# Substitutions in a minibinder against Atg8

The target is autophagy-related protein 8 (Atg8) from Schizosaccharomyces pombe.

Target sequence: MRSQFKDDFSFEKRKTESQRIREKYPDRIPVICEKVDKSDIAAIDKKKYLVPSDLTVGQFVYVIRKRIKLSPEKAIFIFIDEILPPTAALMSTIYEEHKSEDGFLYITYSGENTFG

Starting binder sequence: NYIKDMIDLLMELADKLESKELKAEYWADVYSLESMYREIEERRGEGKENYRERLEELMDMIEETYEELIEELENQ

Predicted starting complex, target first:
Amino acid sequence: MRSQFKDDFSFEKRKTESQRIREKYPDRIPVICEKVDKSDIAAIDKKKYLVPSDLTVGQFVYVIRKRIKLSPEKAIFIFIDEILPPTAALMSTIYEEHKSEDGFLYITYSGENTFG
Amino acid sequence: NYIKDMIDLLMELADKLESKELKAEYWADVYSLESMYREIEERRGEGKENYRERLEELMDMIEETYEELIEELENQ
Repeated sequence: MRSQFKDDFSFEKRKTESQRIREKYPDRIPVICEKVDKSDIAAIDKKKYLVPSDLTVGQFVYVIRKRIKLSPEKAIFIFIDEILPPTAALMSTIYEEHKSEDGFLYITYSGENTFG
Repeated sequence: NYIKDMIDLLMELADKLESKELKAEYWADVYSLESMYREIEERRGEGKENYRERLEELMDMIEETYEELIEELENQ
């Protein structure tokens, strides 16, 4: 799976940006959130997020649902390193375990649950 | 400068929101505004009309975000 943000910006630019953000806002988690290419769910208008360190995964899902204006009856799933994280996990814990070398946490979302 | 100061103010206002979800939403919105400002300044030499138009658009978005944040803060 390919990140459009990584395609659009060099590693050096992404690392510089994450370092700037972490230096300016040390208690915020820098996140890149993108749609899985083949999902028919609505694409999000912004990829870059800053989230509170004590926001849960479930709360982040609520933020994404609201931004894409997803109907209440439709499912959404988020993936980090191609796995579905626990909804009760803190974004700060996920960040420390799964952040990219460039300093961003990469999250993808889909309308399909691909666990099998 | 005025735009940078306004963006910093928006971030301070968003930081006062009680809802973590709203905080994340507005932090993302303000981060986008900051990114736009930095990009506009990097491209300052690309044309006076284009630069002015993009700054006016940014200022409108800043004002809208400010009004939204004030309303949210008043309602909490």

All structures and binding outcomes described here are computed predictions, not measurements.

1. Is the Arg38Asn mutant predicted to bind better than the starting design? No, it is predicted to be comparable, and the start remains the incumbent. Arg38, on the binder's second helix, forms a salt bridge with target Glu17 but also lies against the like-charged target Arg20, which asparagine only grazes. Losing an attraction and a repulsion together may even out, and a new salt bridge from binder Glu42 to target Lys13 may also compensate.

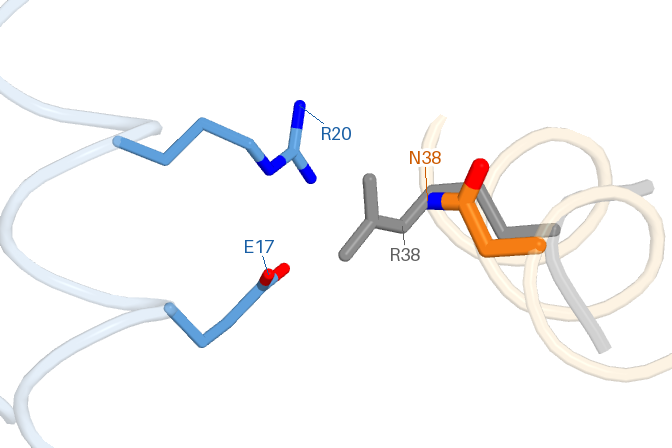
Arg38Asn, with the old side chain in gray, the new one in orange, and target Glu17 and Arg20 in blue. These views use one predicted model apiece and draw its polar contacts as dashes; a bond that most other predictions lack is treated as absent in the text.

2. Is predicted binding preserved, improved or reduced following Met11Trp? It is preserved, and the incumbent stays. On the binder's first helix, Met11 rests against target Tyr25 and Arg28. Tryptophan keeps Arg28 and exchanges Tyr25 for target Leu50, while binder Asp8 loses its salt bridge to target Lys24. The larger side chain seems to shift contact without a net gain.

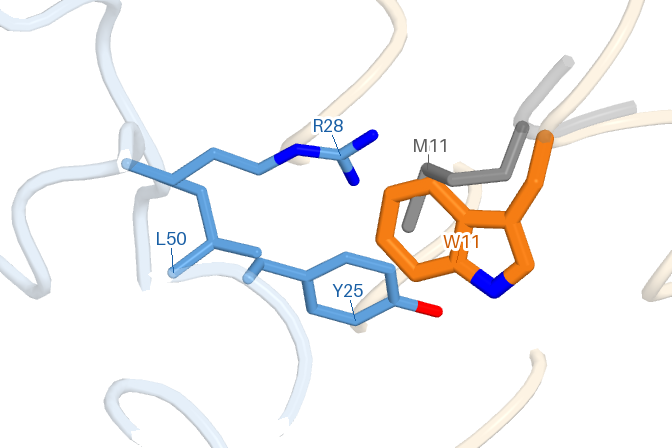
Met11Trp beside target Tyr25, Arg28 and Leu50.

3. Should the combination of Glu21Met, Trp27Val and Asp29Tyr be avoided? Yes, predicted binding drops sharply, and the mutant is discarded. On the incumbent's second helix, Glu21 hydrogen-bonds to target Gln59, Trp27 covers target Arg28, Leu50, Val51 and Pro52, and Asp29 pairs with target Arg67. The mutant cannot be placed reliably on the target, so its contacts are unknown. Removing a broad ring and two acidic groups is plausibly costly, but no single substitution can be blamed.

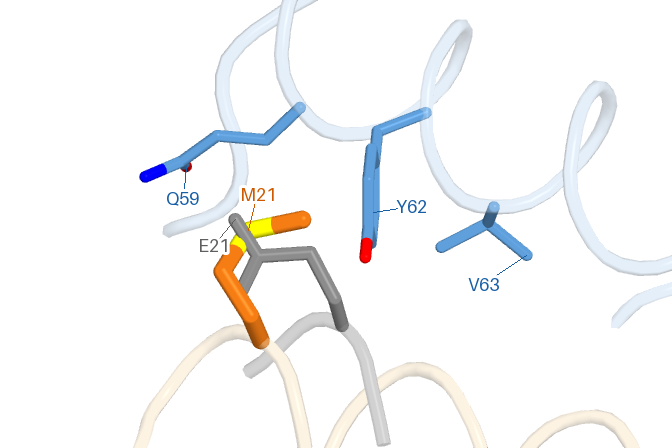
Glu21Met beside target Gln59, Tyr62 and Val63.

4. Is the Trp27Tyr version expected to be a better binder than the incumbent? Yes, it is the better predicted binder and becomes the incumbent. Tyrosine lies against the same target residues as tryptophan did: Arg28, Leu50, Val51 and Pro52. A helical turn away, binder Tyr31 gains packing against target Tyr49 and loses it against target Glu17. The smaller ring may let the helix settle better on this largely nonpolar patch, although the contacts at position 27 do not themselves explain the gain.

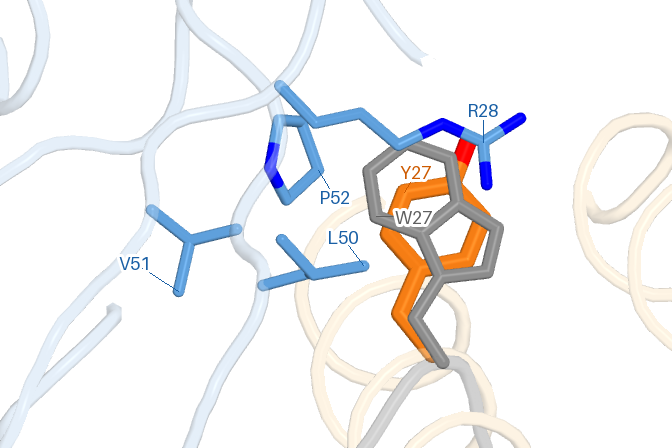
Trp27Tyr with target Arg28, Leu50, Val51 and Pro52.

5. Is the Asp8Asn mutant predicted to be the better binder here? No, it is predicted to be comparable and is not adopted. On the binder's first helix, the salt bridge from Asp8 to target Lys24 becomes a hydrogen bond. The neutral amide reaches the same partner, which suggests that the charge contributes little.

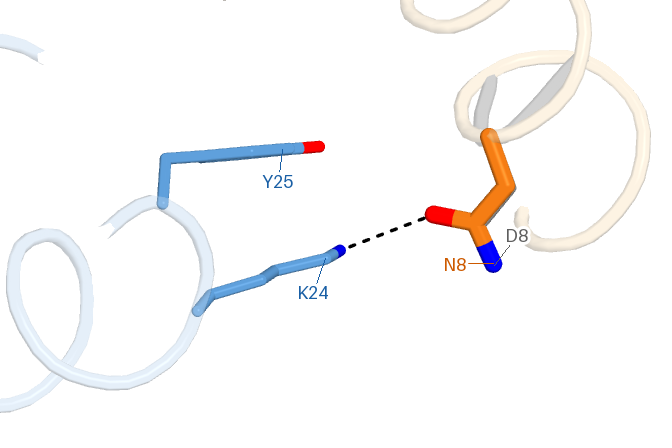
Asp8Asn with target Lys24 and Tyr25.

6. Does Met11Thr preserve, improve or reduce modelled binding? It reduces it, so the incumbent keeps Met11. Threonine still touches target Tyr25 but no longer reaches target Arg28. Elsewhere, binder Glu34 loses its salt bridge to target Lys24 and binder Arg38 stops leaning on target Arg20, though binder Tyr31 regains packing against target Glu17. Since methionine and tryptophan both serve, the position probably needs a sizeable nonpolar side chain. Threonine is also less suited to a helix.

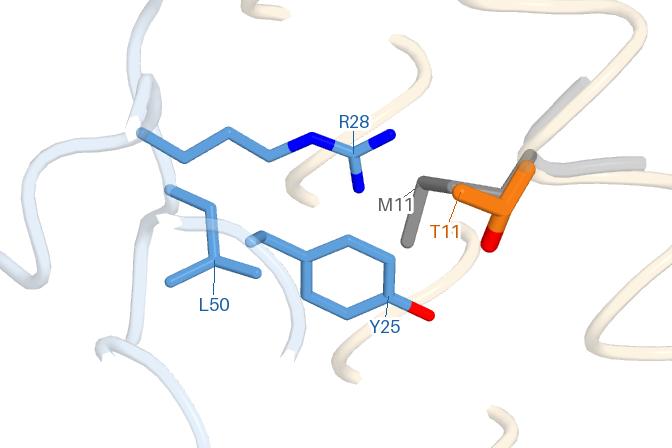
Met11Thr near target Tyr25, Arg28 and Leu50.

7. Should Glu25Ile be avoided? No, it slightly boosts predicted binding and is carried forward. Glu25, on the binder's second helix, lies against target Val63 and Lys66 and forms a salt bridge with the lysine. Isoleucine keeps the Val63 contact, and a backbone hydrogen bond to target Arg67 appears, while binder Glu21 loses touch with Val63. A nonpolar neighbor may suit that valine just enough to offset the lost charge pair.

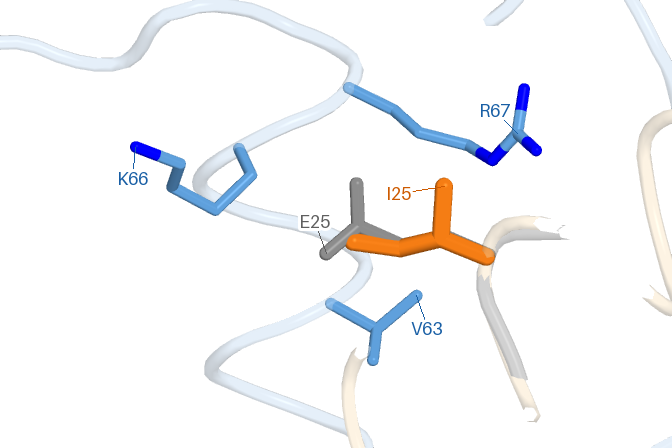
Glu25Ile near target Val63, Lys66 and Arg67.

8. Is the version with Lys20Tyr, Ala28Leu and Ser32Gly a better predicted binder than the incumbent? No, it is predicted to be far poorer and is dropped. Along the incumbent's second helix, Lys20 pairs with target Asp54, Ala28 sits against target Tyr49, and Ser32 meets target Lys46. No dependable bound arrangement emerges for the mutant. Leucine may crowd a space that fits alanine, and glycine may loosen the helix, but neither effect is isolated.

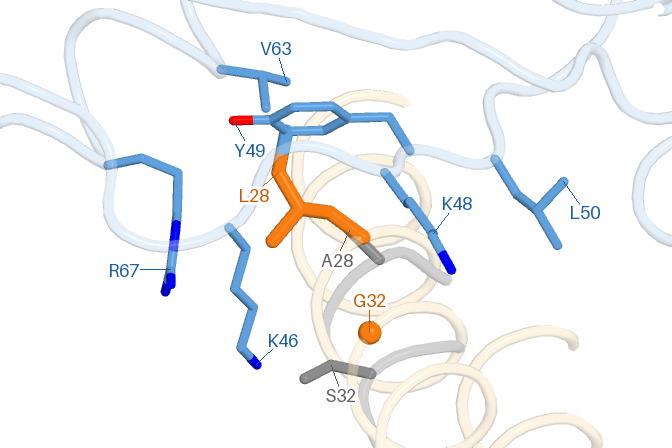
Ala28Leu and Ser32Gly with target Lys46, Lys48, Tyr49, Leu50, Val63 and Arg67.

9. Is the Lys23Ile mutant predicted to bind better? No, the prediction is about the same, and the incumbent stands. Either side chain at this second-helix position rests on target Pro52, so the hydrocarbon stem of lysine apparently does what isoleucine can. Nearby changes seem to cancel: among them, binder Tyr27 gains a hydrogen bond to target Arg28, while binder Ile25 loses its backbone hydrogen bond to target Arg67.

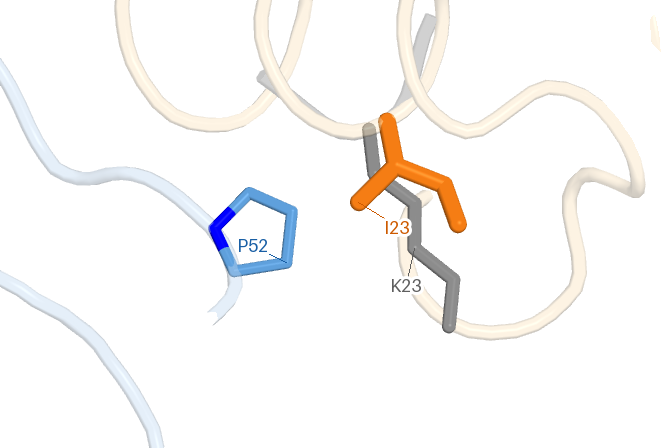
Lys23Ile beside target Pro52.

10. Is computed binding preserved, improved or reduced following Asp8Tyr? It is preserved, and the incumbent is unchanged. The salt bridge to target Lys24 disappears, the new tyrosine finds no lasting partner, and binder Tyr31 loses contact with target Leu50. Together with Asp8Asn, this suggests that binder position 8 bears little of the load.

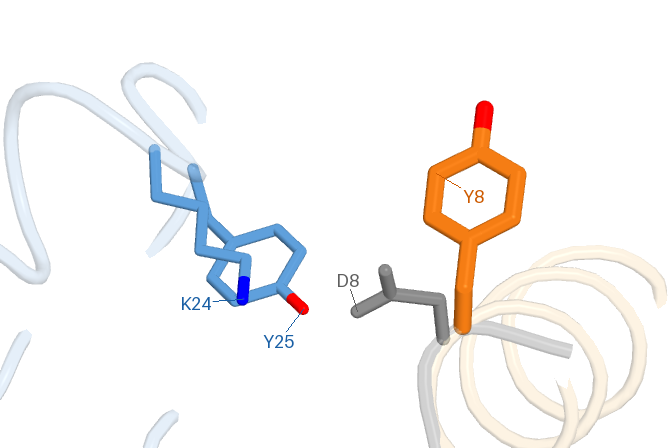
Asp8Tyr with target Lys24 and Tyr25.

11. Should the combination of Asp8Asn, Tyr31Trp and Ser32Ala be avoided? No, it slightly raises predicted binding, and all three substitutions enter the incumbent. On the binder's second helix, Tyr31 hydrogen-bonds to target Glu17 and contacts target Ile21, Lys48 and Leu50. Tryptophan keeps these interactions and adds packing against target Glu17, Pro30, Tyr49 and Phe104. Binder Ala32 meets target Lys46 as serine did, binder Asn8 hydrogen-bonds to target Lys24 in place of the salt bridge, and binder positions 21, 24 and 25 gain contacts. Fuller occupation of a hydrophobic pocket is an attractive explanation, especially as Asp8Asn alone is neutral in an earlier incumbent. However, alanine also favors helices, so the credit belongs to the set.

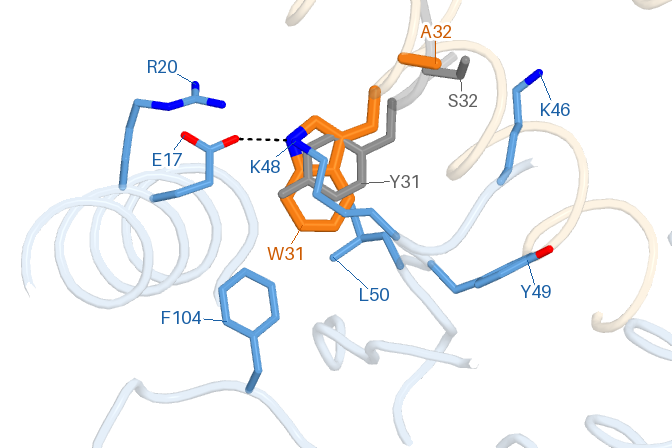
Tyr31Trp and Ser32Ala with target Glu17, Arg20, Lys46, Lys48, Tyr49, Leu50 and Phe104.

12. Is the Ile25Glu version expected to bind better than the incumbent? No, they are predicted to be on par, so Ile25 stays. Glutamate restores the salt bridge to target Lys66 but gives up the contact with target Val63 and the backbone hydrogen bond to target Arg67. Isoleucine's earlier slight advantage does not show in this background, suggesting that nonpolar contact and charge pairing are nearly equivalent here.

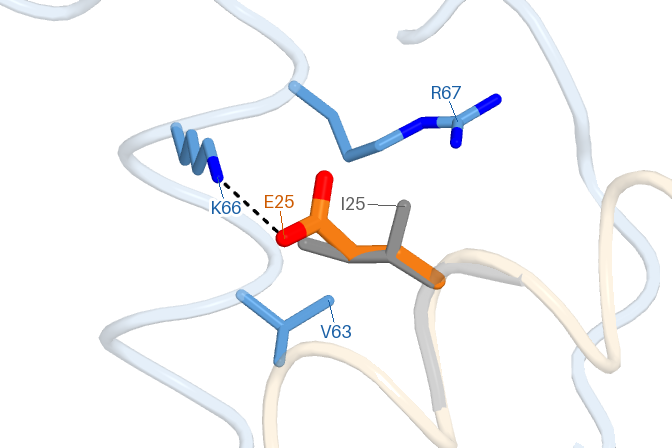
Ile25Glu near target Val63, Lys66 and Arg67.

13. Is the Glu21Val mutant predicted to be the better binder? No, it is predicted to be comparable, and the incumbent keeps Glu21. Valine cannot make the hydrogen bond to target Gln59, yet it still sits against target Gln59, Tyr62 and Val63. Binder Ile25 loses its own contact with Val63. The hydrogen bond appears dispensable when this surface stays covered.

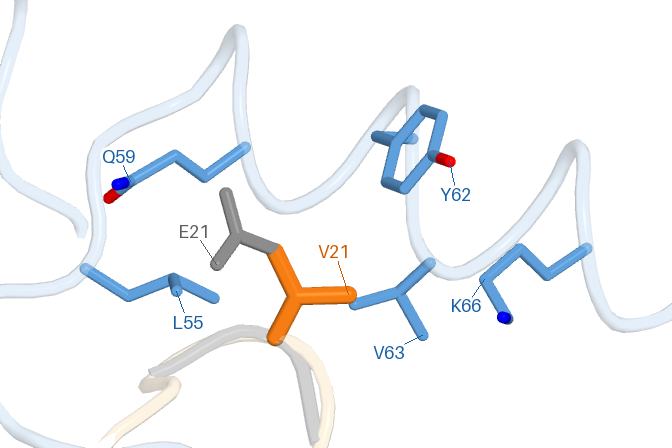
Glu21Val with target Leu55, Gln59, Tyr62, Val63 and Lys66.

14. Is predicted binding preserved, improved or reduced following Lys20His, Ala24Tyr and Ala32Asp? It is greatly reduced, and none of the three is kept. Binder His20 replaces the salt bridge to target Asp54 with a hydrogen bond, and binder Asp32 forms a salt bridge with target Lys46. Where binder Ala24 touches only target Val51, tyrosine also reaches target Tyr49, Pro52, Phe60 and Val63. Meanwhile, binder Glu21 loses its hold on target Gln59 and Tyr62. The bulky ring may wedge that end of the helix away, though the substitutions are not tested separately. Added contacts need not mean a better fit.

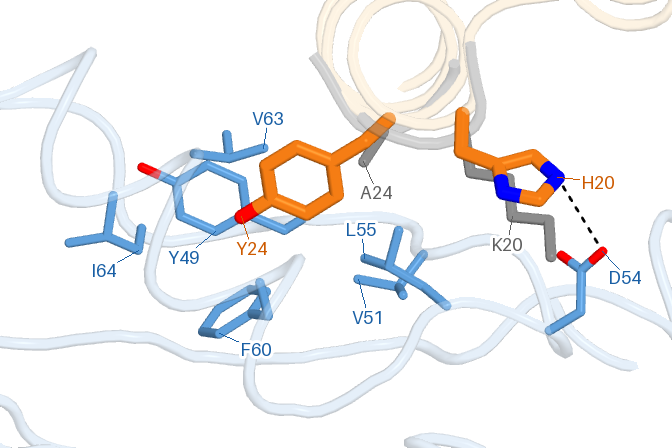
Ala24Tyr and Lys20His with target Tyr49, Val51, Asp54, Leu55, Phe60, Val63 and Ile64.

15. Should Lys20Pro be avoided? Not necessarily; it is predicted to be neutral, and the incumbent stays. Proline remains against target Asp54 without the salt bridge, and binder Glu21, Ala24 and Ile25 lose contact with target Val63, Val51 and Lys66, respectively. Position 20 lies near the beginning of the binder's second helix, where proline is often tolerated, which may explain why it costs so little.

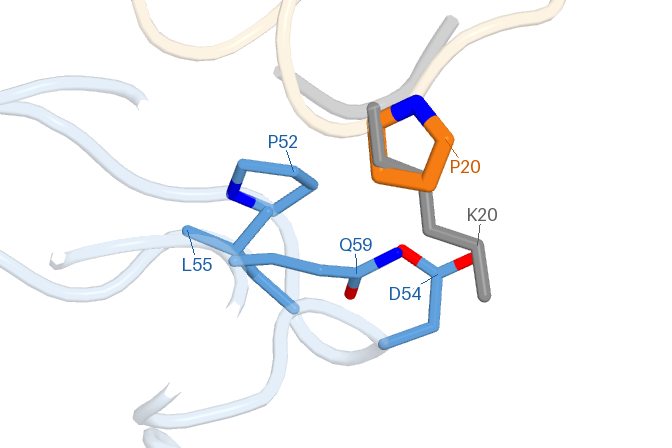
Lys20Pro with target Pro52, Asp54, Leu55 and Gln59.

The best design overall is mutant 11, which carries Asp8Asn, Glu25Ile, Trp27Tyr, Tyr31Trp and Ser32Ala. It is predicted to bind far better than the start, and its interface is modelled with confidence.

Final binder sequence: NYIKDMINLLMELADKLESKELKAIYYADVWALESMYREIEERRGEGKENYRERLEELMDMIEETYEELIEELENQ

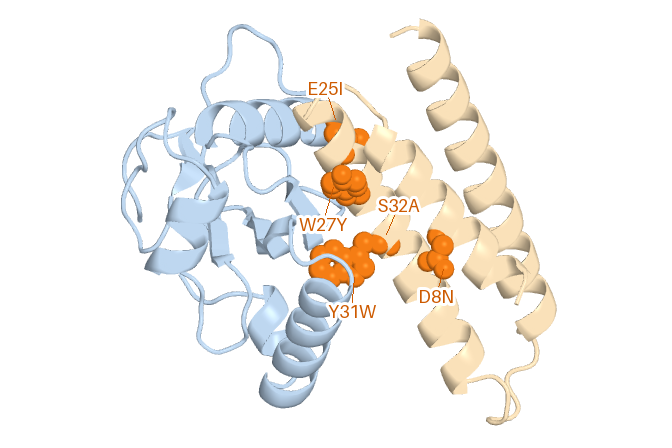
The final complex, with the target in pale blue, the binder in pale orange, and side chains that differ from the start as orange spheres.

The predictions favor a binder whose second helix presents two aromatic side chains to the target. At binder position 27, tyrosine is preferred to tryptophan against target Arg28, Leu50 and Pro52. At position 31, the best design places tryptophan among target Ile21, Pro30, Leu50 and Phe104, with a hydrogen bond to target Glu17, although this substitution is tested only in combination. Binder position 11 favors a sizeable nonpolar residue such as methionine, and position 25 accepts isoleucine or glutamate, with at most a slight edge for isoleucine.

Small residues are the safest choice at binder positions 24, 28 and 32, all alanine in the best design. Around them, binder Asp15, Asp29 and Glu34 pair with basic target residues, though none is tested alone. Binder positions 8, 20, 21, 23 and 38 tolerate the single substitutions tried. The predictions argue against threonine at position 11 and, on evidence from combined substitutions only, against losing the ring at 27, adding bulk at 24 or 28, or placing glycine or aspartate at 32.